The binder covers a mostly hydrophobic surface of strands and loops on the DUF4265 domain-containing protein from Paenibacillus faecis, with exposed backbone available for hydrogen bonding.

Target sequence: MRTCEVGQSGVRTIKKSDQIQLCFDDKGGEVEVLDVVFIDEDTVALEENPIFNDQVSYGDIVRVKKVKEVYYYIETIKKSELIKLSWLLSKEVSESQELENLKDKVTKNAGRCERVFGGLLLLNIPKKFEQEIIREMKIILNTEG

The starting design is a helical minibinder of 82 residues: MSIAAFLLSAKSLSGASSSAATAFIKQYVNKFAQQKFTEEDLEEILEDFKEDLRKKIILPEKEYEEIIAAFEELLEIILENQ

Predicted starting complex, target first:
Amino acid sequence: MRTCEVGQSGVRTIKKSDQIQLCFDDKGGEVEVLDVVFIDEDTVALEENPIFNDQVSYGDIVRVKKVKEVYYYIETIKKSELIKLSWLLSKEVSESQELENLKDKVTKNAGRCERVFGGLLLLNIPKKFEQEIIREMKIILNTEG
Amino acid sequence: MSIAAFLLSAKSLSGASSSAATAFIKQYVNKFAQQKFTEEDLEEILEDFKEDLRKKIILPEKEYEEIIAAFEELLEIILENQ
């Protein structure tokens, strides 16, 4: 964990995310590069969604074990209350006003939007919005298709 | 090749790659069915897939090549079936 101090106005410890190599299998063959925040030596909060692994997501608190340069996933201590949804989007949908409005709604309601792998839209949202967001996305995709 | 044949082929290829990579590629099948994609869309999706795969996932070089080849096969099938 790194701290920064501003010596001119006040001292504030700023916790900065770290990028780690996190392995989800016992053989060490599947390693994802992820931003995390260390809670302690063997516990991290995920600051982004894994791509291949679907057992954990943004905001989960997980126990890890460092072996040399790689952290190994041990267990999930606490699941985030946010759920993860994803869609693959065409360029036309990606650039649409309808999608921009949806992303704004998500952000305003304590959610998170992320674009990965060319066209994949990942949303982390409170569960109470799940069906509304799914419905709105289906409408957006249906008008484009 | 049909989508069913692709799923069998991708399973065979992932015998040398992780099962998580195979599952990730398979999720694209359902997502492609939800709308139509132009050839330009598919080309952009492929290039970003290749870039992000190497940036976000650490694998032996041979496994990168196998995963990319499997994804290319999927995209060819999607293009042919739209």

All structures are computed, and the effect of each change is inferred from a modelled interface rather than measured.

The binder's second and third helices lie against target I51, F52, L88, F117 and L120. The loop between them meets target L88 to S90, and the loop after the third helix runs along target V31 to V33.

What does A21H+Q35W do to the starting design? It is predicted to weaken binding. Binder A21 rests on target F52, whereas the larger, more polar histidine finds no stable partner. In the binder's connecting loop, W35 lies against target L88 and shifts a backbone hydrogen bond from L88 to L89. The binder moves, and its A20 and F24 also leave F52, which may explain the loss.

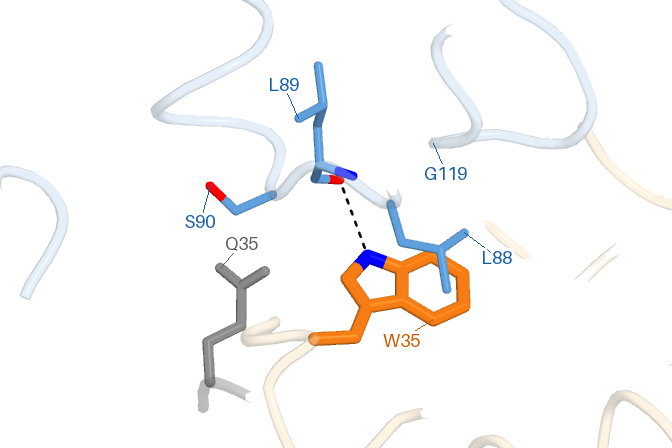
Q35W near target L88, L89, S90 and G119, with the old binder overlaid on the new pose, the old side chain gray, the new one orange and target residues blue. These views use one predicted model apiece and draw its polar contacts as dashes; some don't hold up in repeat predictions, and the text doesn't count them.

How does S19A+F32Y fare? The predicted effect is negative. Both positions are in the second helix: A19 gives up a glancing contact with target E30, and Y32 trades packing against target L88 for a backbone hydrogen bond. The binder again shifts, pulling its A20 and A21 off target F52.

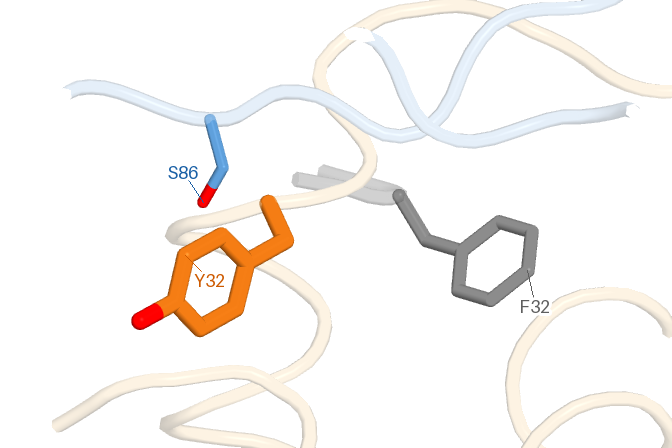
F32Y with target S86, the old binder overlaid on the new pose.

What comes of Q35L+D52N? This mutant is expected to hurt badly. Leucine cannot reproduce the side-chain hydrogen bond from binder Q35 to the backbone of target L88, and asparagine removes the charge from a residue bonded to the backbone of target F117. Either could matter, but the mutant cannot be placed reliably, so its contacts are unknown.

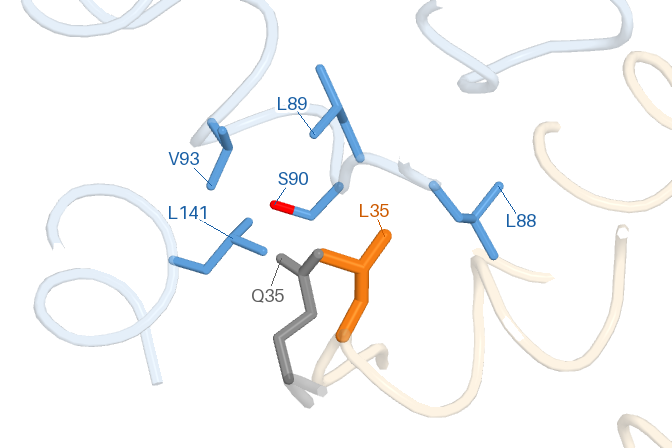
Q35L overlaid on the earlier design's pose, near target L88, L89, S90, V93 and L141.

And A20V+K31R? Predicted binding weakens. Binder V20 still touches target F52, and R31 keeps lysine's hydrogen bonds to target S86. However, R31 exchanges target L120 for W87, while binder A21 and L53 lose F52. The bulkier side chains may disturb the surrounding hydrophobic fit.

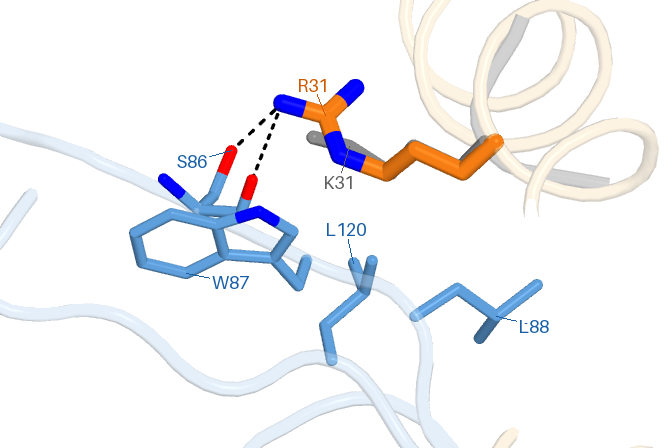
K31R among target S86, W87, L88 and L120.

What happens with A21L+F37T? The predicted effect is strongly negative, and no dependable pose emerges. Leucine adds bulk where binder A21 meets target F52, while threonine removes the ring that spans target L88, L89 and S90. Crowding and lost packing are both plausible causes.

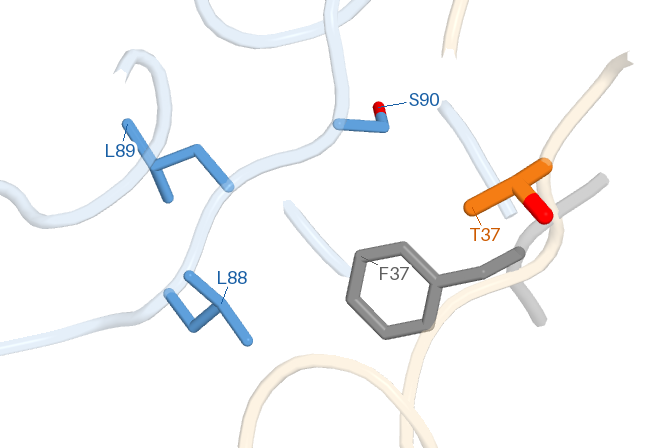
F37T beside target L88, L89 and S90.

How does A16V+L42I compare? It is expected to help, and it becomes the best design so far, carrying both changes forward. Neither the loop position 16 nor the third-helix position 42 holds a lasting target contact, before or after. Elsewhere, binder Y28 and L53 gain target F117, while binder K56 gains target I51 and loses one hydrogen bond to V33. Any benefit is probably indirect, perhaps through how the helices settle.

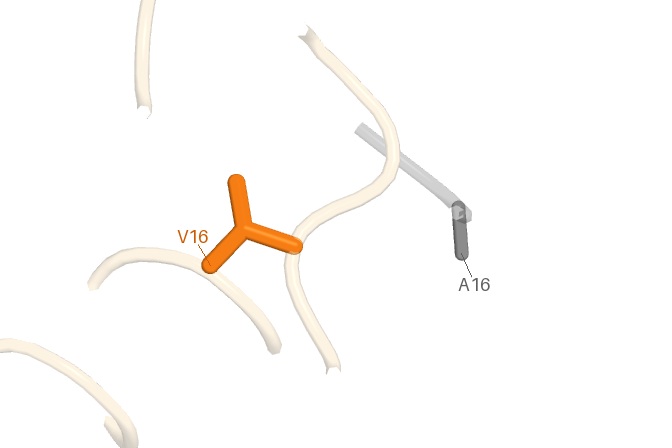
A16V, with the old binder overlaid on the new pose and no target residue near enough to draw.

What does adding A20L+I58V do? It is predicted to weaken binding greatly. Binder L20 reaches only the target residues alanine already touches, E30 and F52. The shorter V58 keeps its backbone hydrogen bond with target V31 but no longer reaches V33, and binder K56 loses a salt bridge to target E114. Isoleucine's extra carbon may matter along this strand.

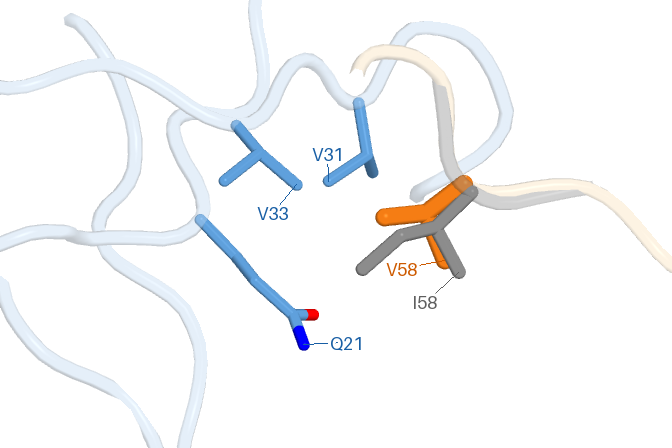
I58V against target Q21, V31 and V33.

Where does A21V+F32Y lead? The mutant is expected to hurt considerably. Binder V21 and Y32 retain their target partners, F52 and L88. The losses lie elsewhere: binder K31 drops a hydrogen bond to target S86, and binder F37 and L53 leave target L89 and F117, respectively. Even a little added bulk may unsettle neighboring contacts.

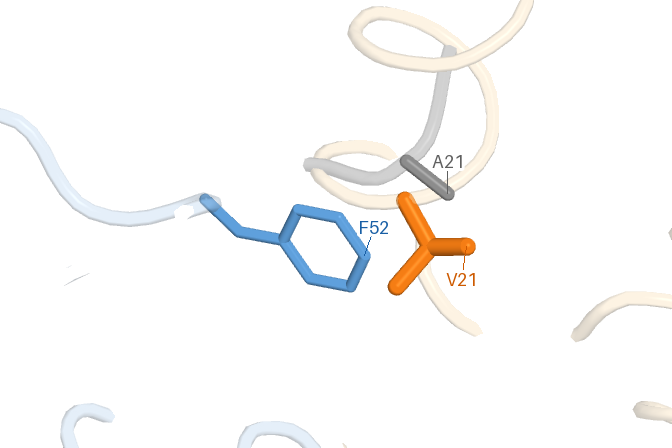
A21V next to target F52.

What about Q35I+F37Y, both in the connecting loop? The predicted effect is sharply negative. Isoleucine loses glutamine's hydrogen bond to target L88, and the tyrosine only grazes L88 to S90. Binder D41 also lets go of target S90 and K91, suggesting that this whole edge loosens.

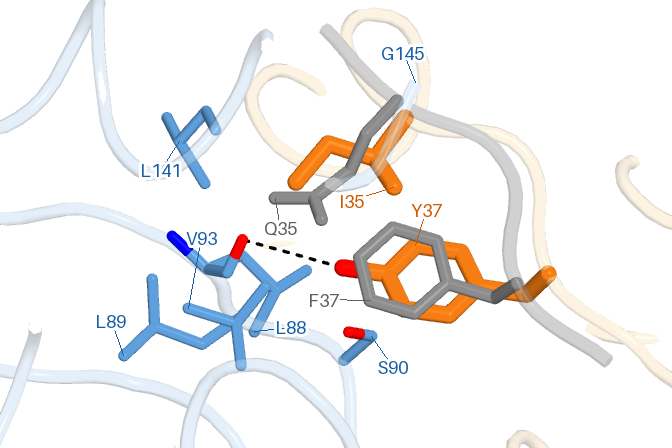
Q35I+F37Y near target L88, L89, S90, V93, L141 and G145.

How does Q27L+F37Y turn out? Predicted binding falls steeply. Binder L27 makes a new contact with target L120, and Y37 hydrogen-bonds to the backbone of target L88. Yet binder F24 loses target I51 and L120, and binder A21 loses target F52. The new leucine may compete with F24 for the same surface.

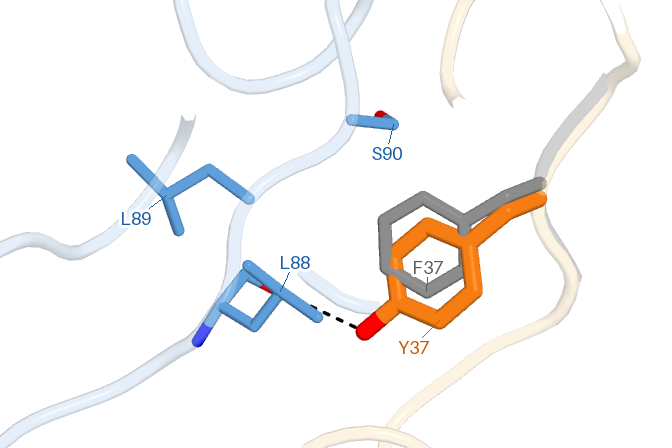
F37Y alongside target L88, L89 and S90.

What is the effect of A10L+K31N? It is expected to hurt a great deal. Binder position 10, in a loop, has no stable target contact in either form. N31 touches target W87 and L88 but lacks lysine's hydrogen bonds to S86 and its contact with L120. Although polar, asparagine is probably too short for this role.

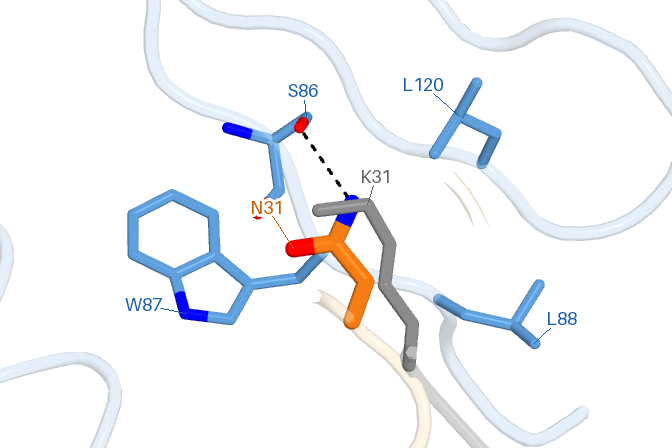
K31N with target S86, W87, L88 and L120.

And K31W+I57R? This pair is predicted to weaken binding severely, leaving the binder's placement uncertain. Tryptophan removes the amine that bonds to target S86, and arginine puts a charge where binder I57 lies against target E32 and F52. Either could be responsible.

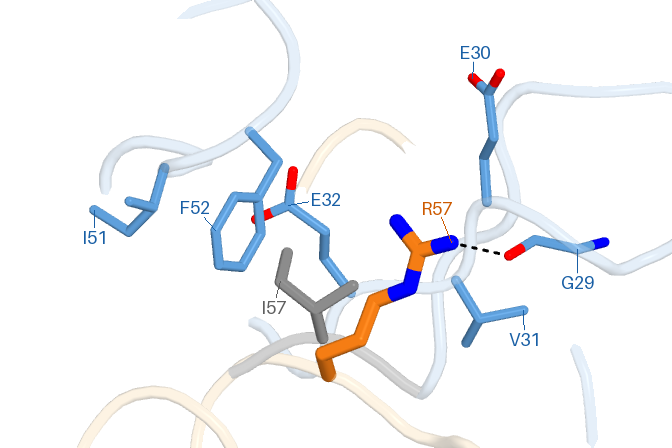
I57R near target G29 to E32, I51 and F52.

What follows from A21P+F49Y? The predicted effect is negative. Binder P21 still meets target F52, and Y49 still meets target F117, but binder Y28 loses F117 and the salt bridge from binder K56 to target E114 disappears. Proline may strain the second helix, or the added hydroxyl may suit its nonpolar surroundings poorly.

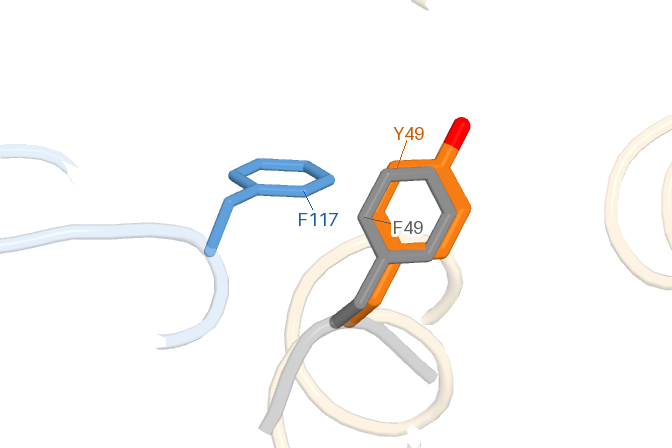
F49Y against target F117.

How does F37Y+D48G fare? It is predicted to strengthen binding, and both changes join the best design so far. Binder Y37 keeps a ring against target L88 and S90 and adds a hydrogen bond to the L88 backbone. Binder Q34 also bonds there, as Q35 ceases to. In the third helix, G48 only skims target F117 and G118, where aspartate lay against G118.

Removing a charge beside that target loop may let the binder seat better. Y37 makes the same contacts in the much poorer Q27L+F37Y, so its hydrogen bond alone cannot explain the gain.

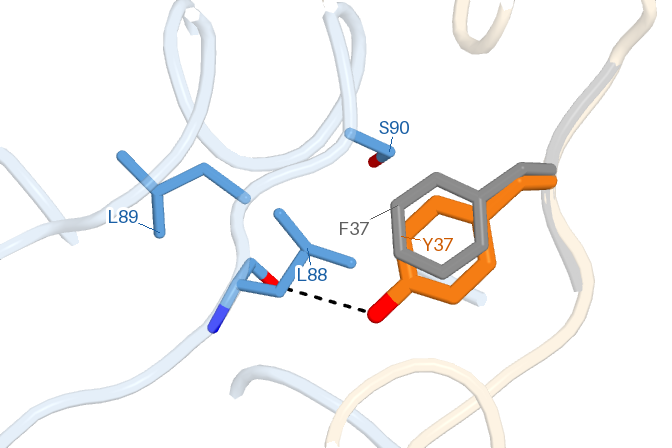
F37Y facing target L88, L89 and S90.

What does F24L+Q35I do on this background? The predicted effect is strongly negative. Binder F24 spans target I51, F52, F117 and L120, but leucine reaches only I51 and F117. Binder I35 turns glancing contacts into packing with target L89, S90 and L141, while binder Y28 loses target L120 and a hydrogen bond to G119. The gains at the rim seem unable to offset a thinner center.

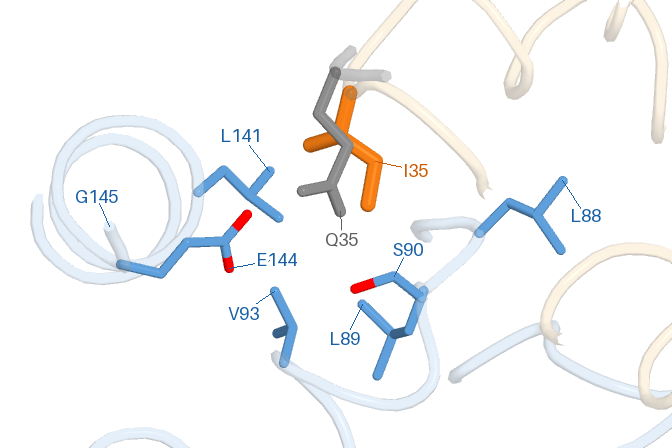
Q35I among target L88, L89, S90, V93, L141, E144 and G145.

How does Q27L+K31R compare? It is expected to hurt. Binder R31 preserves the hydrogen bonds to target S86 but leaves L88 and L120. Binder L27 again takes up target L120 while binder F24 loses it, this time along with target F52. This fits the idea of competition, although Q27L is never tested alone.

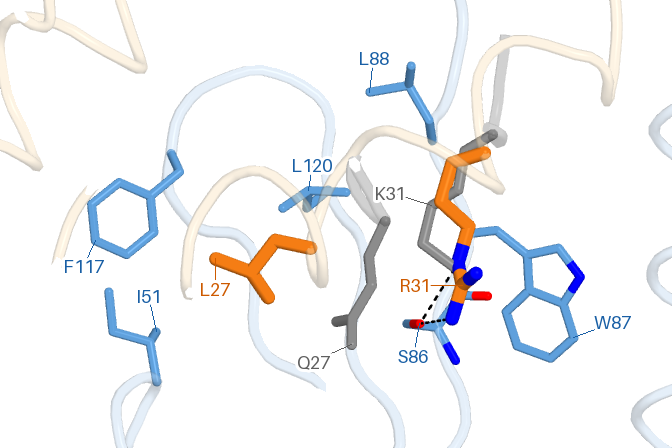
Q27L+K31R with target I51, S86, W87, L88, F117 and L120.

The best design overall carries A16V+F37Y+L42I+D48G and is predicted to bind far better than the start, with a confidently modelled interface: MSIAAFLLSAKSLSGVSSSAATAFIKQYVNKFAQQKYTEEDIEEILEGFKEDLRKKIILPEKEYEEIIAAFEELLEIILENQ

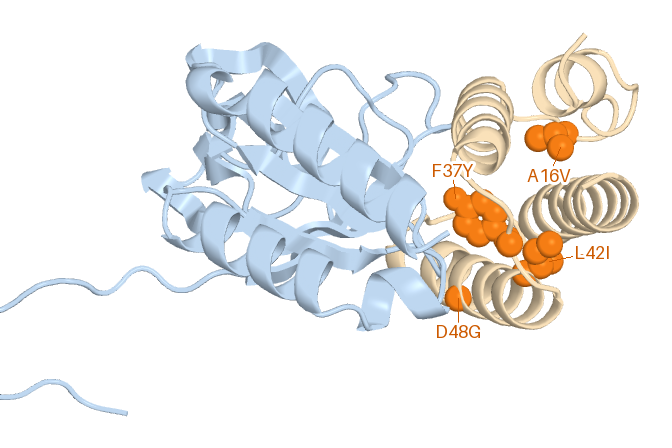
The final complex, with the target pale blue, the binder pale orange and side chains that differ from the start as orange spheres.

The predictions favor a hydrophobic, largely aromatic center, with binder F24, Y28, F32, I45, F49, L53 and I57 covering target I51, F52, L88, F117 and L120. Around it, they favor hydrogen bonds to the target's backbone: binder K31 to S86, Q34 and Y37 to L88, D41 to K91, and D52 to F117. At the other edge, binder K56 and I58 pair with the target strand at V33 and V31, with the lysine also forming a salt bridge to target E48. Small residues appear to suit the close approaches, namely alanine at binder 20 and 21 beside target F52, and glycine at binder 48 beside target G118.

Because the changes come in pairs, lessons about single positions remain inferences. The predictions argue against enlarging binder positions 20 and 21, shrinking F24 or I58, replacing K31, removing the ring at 37, or making F32, F49 or I57 more polar. They also disfavor new contacts at the rim that come at the expense of the hydrophobic center.